Interviewer: The target is an XRE family transcriptional regulator from unclassified Caudoviricetes.

Target sequence: MTKKHNIKIELEEMMWKRRIKSVNQLSKMTGLARTTITRILKGEAEQISFETLEKLCDVLQCDVADLIVRRKDEVS

Starting antibody Fv, numbered sequentially along each chain: VH: EVQLVESGGGLVKPGGSLKLSCAASGFTSKYNWASWVRQSPEKRLEWVATIFSKAGIIYYPDSVKGRFTISRDNAKNTLYLQMSSLRSDDTAIYYCTRYDIKSPDKEYWGQGTILTVSS VL: DIVVTQSPKFMSTSAGDRVSITCKARQDVNGFLNWYQQKPGQSPKLLIYRASTRHTGVPDRFTGSGSGTDFTLTISSVQSEDVADYFCQQEYIDTLTFGAGTKLELK

Designer: All structures and binding effects here come from computed predictions, not laboratory measurements.

Interviewer: With H: and L: marking the antibody's heavy and light chains, and target residues unprefixed, the first round substitutes W to V at position H:33, I to V at H:57 and P to Y at H:104. What happens?

Designer: The variant is predicted to bind much more weakly than the starting design, our reference. Originally, H:W33 rests against Q25 and M29, H:I57 against K28 and M29, and H:P104 against R19. No reliable pose emerges afterward, and the three effects can't be separated.

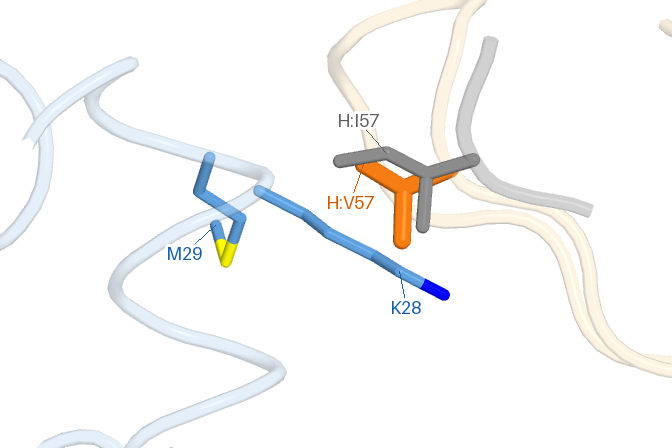
I to V at position H:57 beside K28 and M29, with the old side chain gray, the new orange and target residues blue. Only one of the repeated predictions is pictured each time, with dashes for its possible hydrogen bonds; only those that persist from model to model count as bonds in the text.

Interviewer: What about F to T at position H:52?

Designer: That is expected to be a much weaker binder. The phenylalanine ring lies against M29. The variant's placement is uncertain, but small, polar threonine probably covers that greasy side chain poorly.

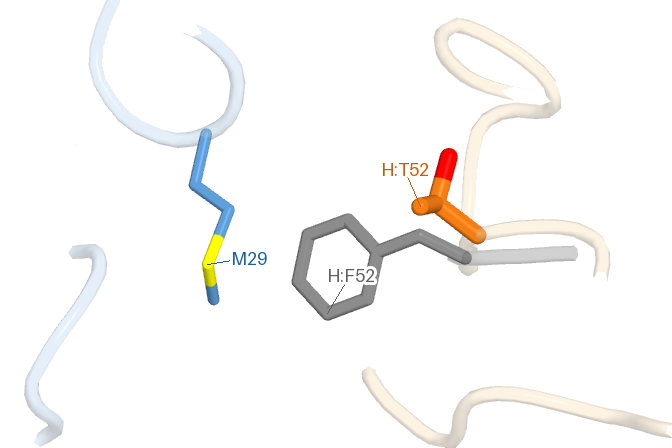
F to T at position H:52 near M29, overlaid on the reference pose.

Interviewer: And R to Y at position L:50?

Designer: Predicted binding is far weaker. The arginine hydrogen-bonds to the W16 backbone and leans on W16 and R19. Rigid tyrosine may not reproduce that reach, though its own contacts are unresolved.

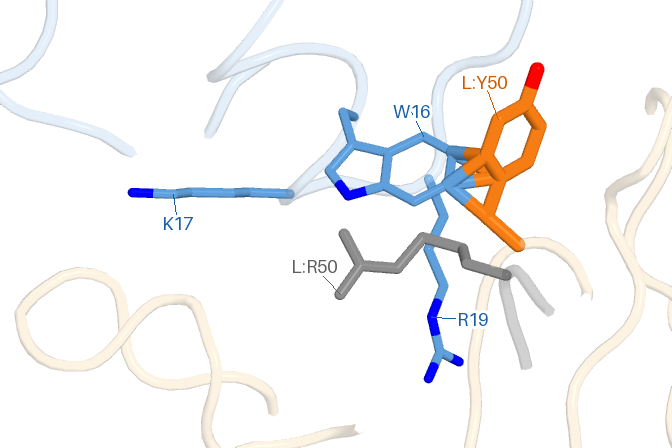
R to Y at position L:50, with W16, K17 and R19.

Interviewer: How does Y to E at position H:99 fare?

Designer: It is predicted to bind much more weakly, with no dependable pose. Tyrosine packs against R19. Glutamate could in principle pair with that arginine, so the result suggests that the ring's fit matters more here than charge.

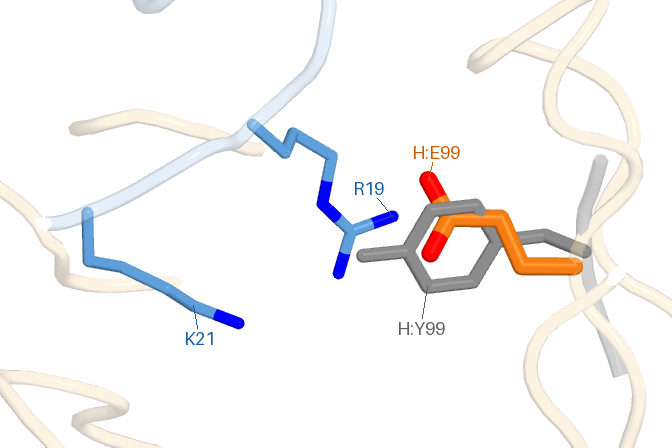
Y to E at position H:99 near R19 and K21, overlaid on the reference pose.

Interviewer: Y to K at position H:59?

Designer: Expect a much weaker binder. Tyrosine only grazes Q25 and K28, and the variant can't be placed reliably, so contacts explain little. Repulsion from K28 is one possibility.

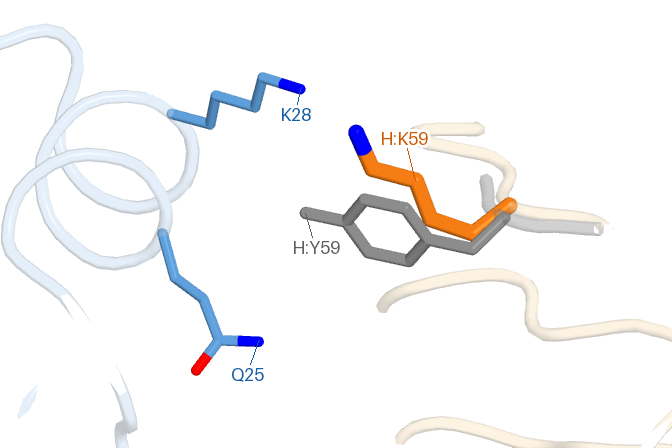
Y to K at position H:59 near Q25 and K28, overlaid on the reference pose.

Interviewer: This round combines K to T at position H:54, I to P at H:57 and Y to K at L:49.

Designer: The combination is predicted to bind far more weakly. In the reference, H:K54 hydrogen-bonds to the M29 backbone, H:I57 meets K28 and M29, and framework residue L:Y49 flanks R19. Proline might distort its loop, or lysine repel R19, but there is no trustworthy pose to check.

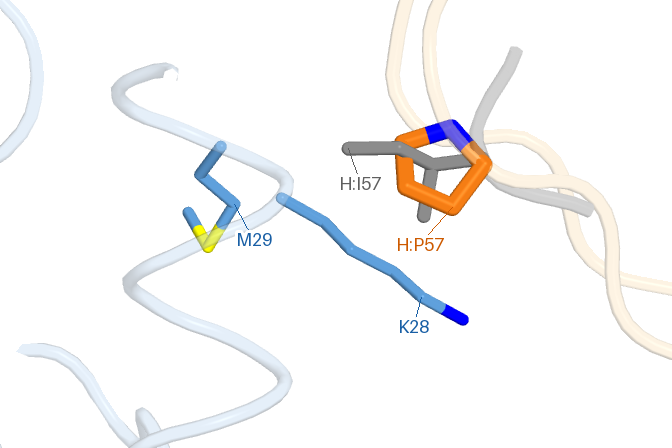
I to P at position H:57 near K28 and M29, overlaid on the reference pose.

Interviewer: What of Y to F at position H:31 with F to D at L:32?

Designer: That pair is expected to give a much weaker binder, of uncertain geometry. H:Y31 hydrogen-bonds to D58, and L:F32 covers W16, R19 and K21. Losing either the hydroxyl at H:31 or the ring at L:32 could matter.

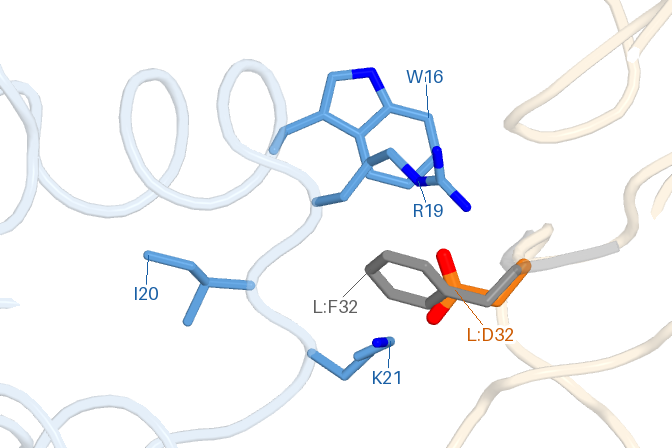
F to D at position L:32 near W16, R19, I20 and K21, overlaid on the reference pose.

Interviewer: Next come Y to W at position H:99, K to N at H:102 and Y to Q at L:49.

Designer: Binding is predicted to be far weaker, without a settled pose. Both tyrosines contact R19, while H:K102 lies against Q61. Reshaping two of R19's neighbors at once may spoil its fit.

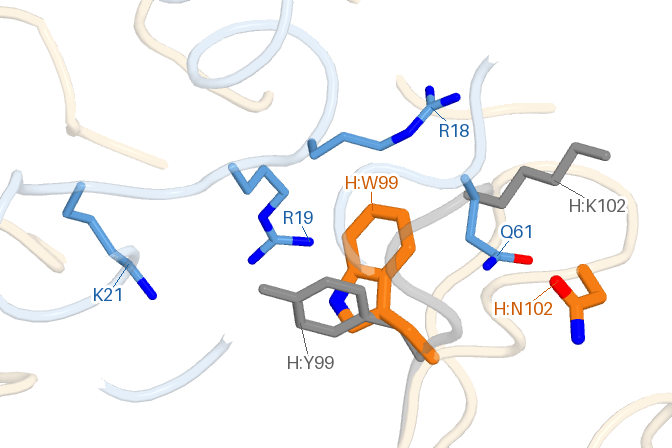
Y to W at position H:99 and K to N at H:102 near R18, R19, K21 and Q61, overlaid on the reference pose.

Interviewer: And I to V at position H:101 with N to Q at L:34?

Designer: This design is predicted to bind more tightly and becomes the reference. Isoleucine only brushes R18, M29 and V59, whereas the smaller valine settles against R18. H:P104 also gains R18 contact, but loses its backbone hydrogen bond to R19. L:34 skims R19 either way. A closer loop fit may help, though neither substitution is isolated.

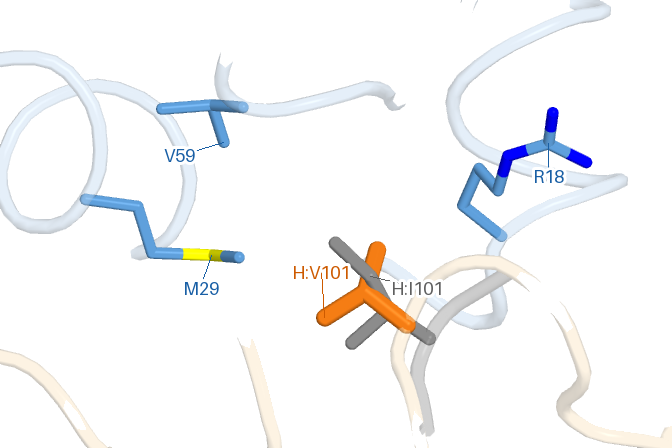
I to V at position H:101, with R18, M29 and V59.

Interviewer: What about Y to T at position H:99 with R to Y at L:50?

Designer: A much weaker binder is expected, with no clear placement. Threonine removes a ring from beside R19, and the L:50 substitution, next to W16, is already unfavorable alone.

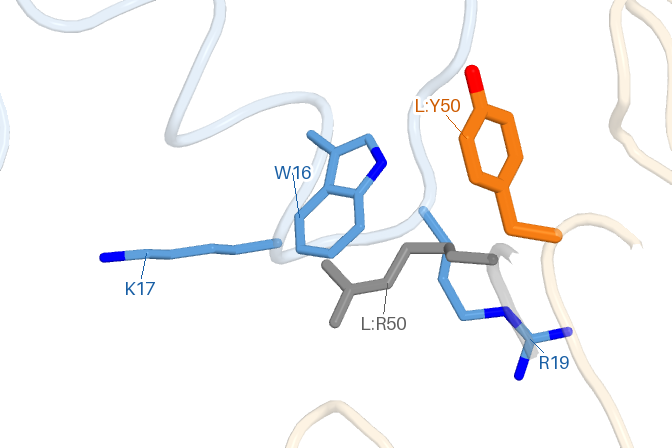
R to Y at position L:50, with W16, K17 and R19.

Interviewer: Now I to V at position H:57, Q back to N at L:34 and I to T at L:93?

Designer: This is expected to be a stronger binder, and all three enter the reference. L:93 goes from grazing K21 to hydrogen-bonding it through its own backbone. H:V57 keeps K28 but releases M29, and L:34 stays marginal. Elsewhere, H:P104 trades R18 contact for its R19 hydrogen bond, and L:R50 gains packing on K17 and a bond to its backbone. These gains apparently outweigh losing H:K30's salt bridge and H:Y31's hydrogen bond to D58, but no single substitution can take the credit.

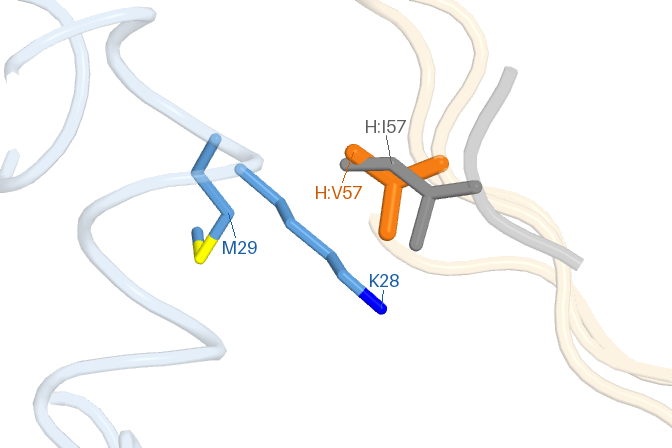
I to V at position H:57, with K28 and M29.

Interviewer: How about Y to T at position H:31 and R to T at L:50?

Designer: That variant is predicted to bind far more weakly. H:Y31 spans D58, V59 and Q61, while L:R50 reaches the W16 and K17 backbones. Threonines are plausibly too short, although the new arrangement is undetermined.

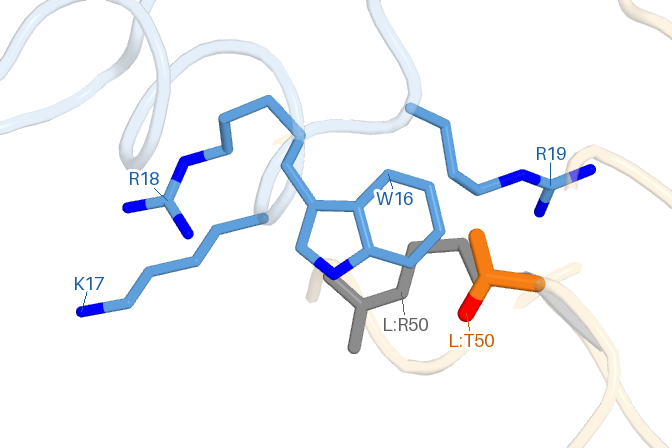
R to T at position L:50 near W16, K17, R18 and R19, overlaid on the reference pose.

Interviewer: Y to K at position L:92?

Designer: Predicted binding is essentially unchanged, so the reference stays. Both side chains merely brush K21, which suggests a peripheral position.

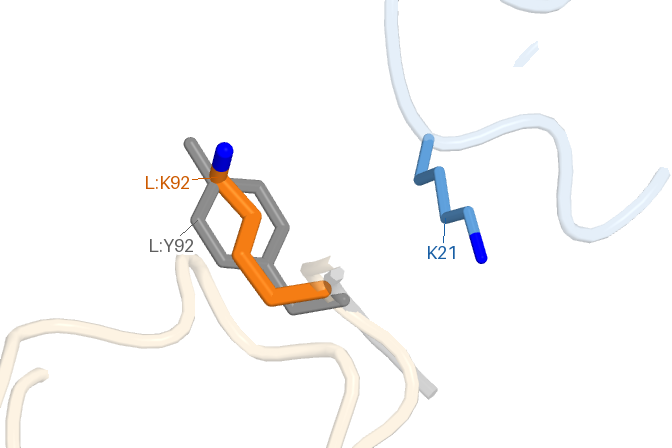
Y to K at position L:92, with K21.

Interviewer: What does P to Y at position H:104 do alone?

Designer: It is expected to make a much weaker binder. Tyrosine keeps the backbone hydrogen bond to R19, but packs against K17 and R18 instead of R19, and L:R50 loses its bond to the K17 backbone. Compact, rigid proline may suit this space better.

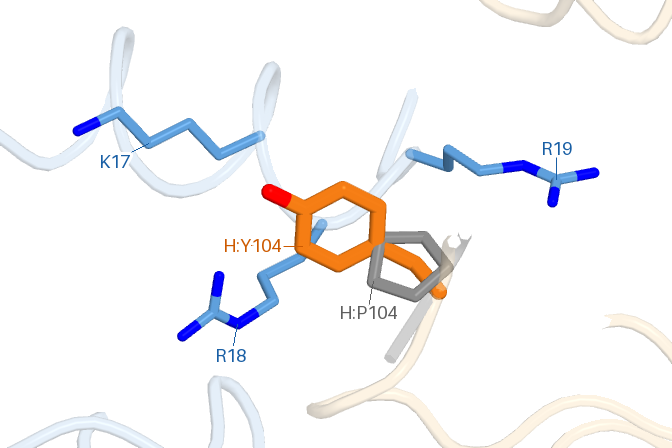
P to Y at position H:104, with K17, R18 and R19.

Interviewer: This round has F to Y at position L:32, Y to Q at L:49 and R to I at L:50.

Designer: The result is predicted to bind much more weakly and has no convincing pose. The original trio covers W16, K17 and R19 through K21. Isoleucine's side chain cannot donate arginine's hydrogen bonds, which may be part of the cost.

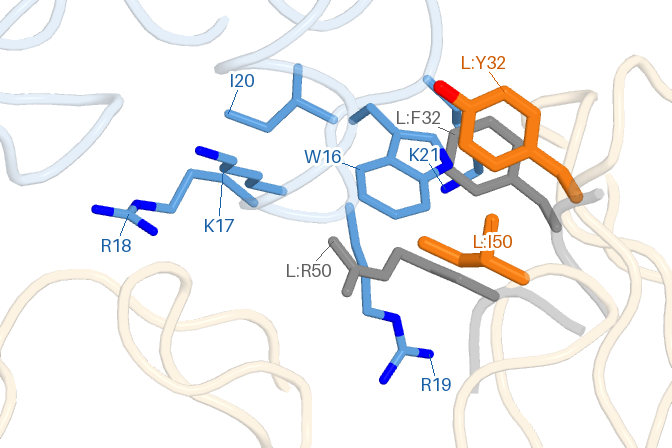
F to Y at position L:32 and R to I at L:50, with W16 through K21.

Interviewer: And F to W at position L:32?

Designer: It is expected to bind about equally well, and isn't carried forward. Tryptophan retains R19, I20 and K21 but loses W16. Meanwhile H:P104 gains R18 contact and L:R50 loses R19 contact. A larger ring seems tolerated.

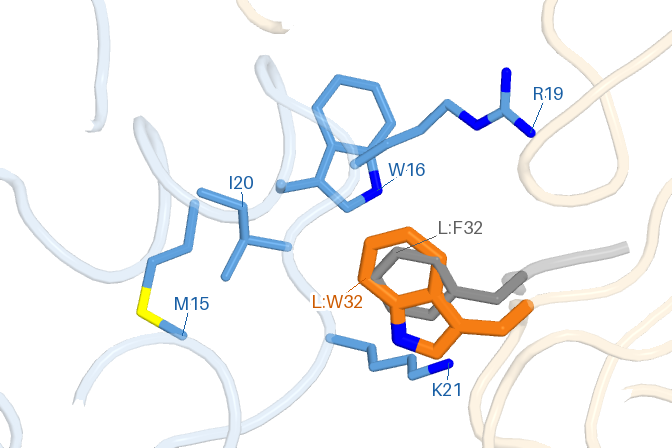
F to W at position L:32, with W16, R19, I20 and K21.

Interviewer: What about A to M at position H:34?

Designer: It is predicted to bind more tightly and becomes the reference. Neither residue touches the target consistently, and L:R50 loses its packing on K17, so contacts don't explain the gain. Methionine might support the loop from within.

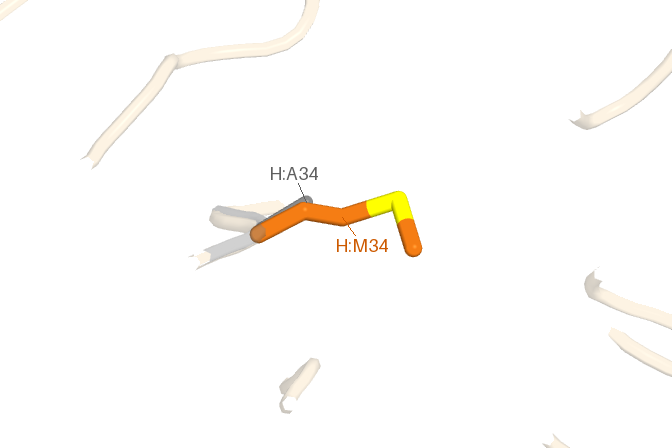
A to M at position H:34, with no target residue close enough to draw.

Interviewer: Then M back to A at position H:34, A to G at H:55 and S to Y at H:103?

Designer: That is expected to be a far weaker binder, with an unresolved pose. Beforehand, H:A55 grazes K28 and M29, and the other two make no steady contact. Undoing the methionine probably contributes, as might glycine's flexibility or tyrosine's bulk.

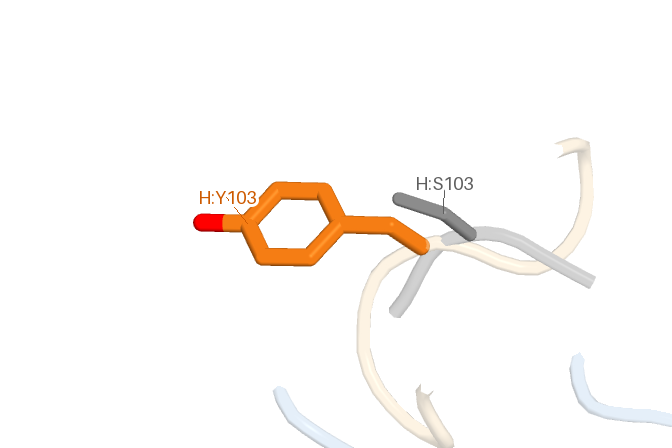
S to Y at position H:103, overlaid on the reference pose, with no target residue close enough to draw.

Interviewer: Which design comes out best overall?

Designer: The current reference, predicted to bind much more tightly than the start. It carries A to M at position H:34, I to V at both H:57 and H:101, and I to T at L:93.

Its sequence: VH: EVQLVESGGGLVKPGGSLKLSCAASGFTSKYNWMSWVRQSPEKRLEWVATIFSKAGVIYYPDSVKGRFTISRDNAKNTLYLQMSSLRSDDTAIYYCTRYDVKSPDKEYWGQGTILTVSS VL: DIVVTQSPKFMSTSAGDRVSITCKARQDVNGFLNWYQQKPGQSPKLLIYRASTRHTGVPDRFTGSGSGTDFTLTISSVQSEDVADYFCQQEYTDTLTFGAGTKLELK

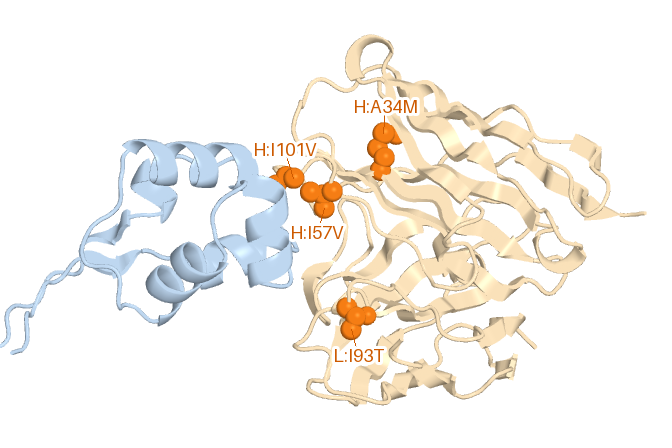
The whole final complex, target pale blue and binder pale orange, with side chains that differ from the start as orange spheres.

Interviewer: So what does this target want from a binder?

Designer: The predictions favor surrounding R19 with aromatic rings at H:99, L:32 and L:49, salt-bridging glutamates at H:107 and L:91, and proline at H:104. Arginine at L:50 bonds to the W16 and K17 backbones, while the backbone of L:T93 engages K21. Aromatics at H:33 and H:52 cover M29, and H:Y31 lies across D58, V59 and Q61.

The favored design also has compact valines at H:57, against K28, and H:101, against R18, L60 and Q61, though both arrive alongside other substitutions. Methionine is preferred to alanine at H:34, away from the target.

The predictions argue against replacing L:R50, putting tyrosine at H:104 or lysine at H:59, and exchanging the rings at H:52 and H:99 for small polar or acidic side chains, even where an acid would face a positive target residue.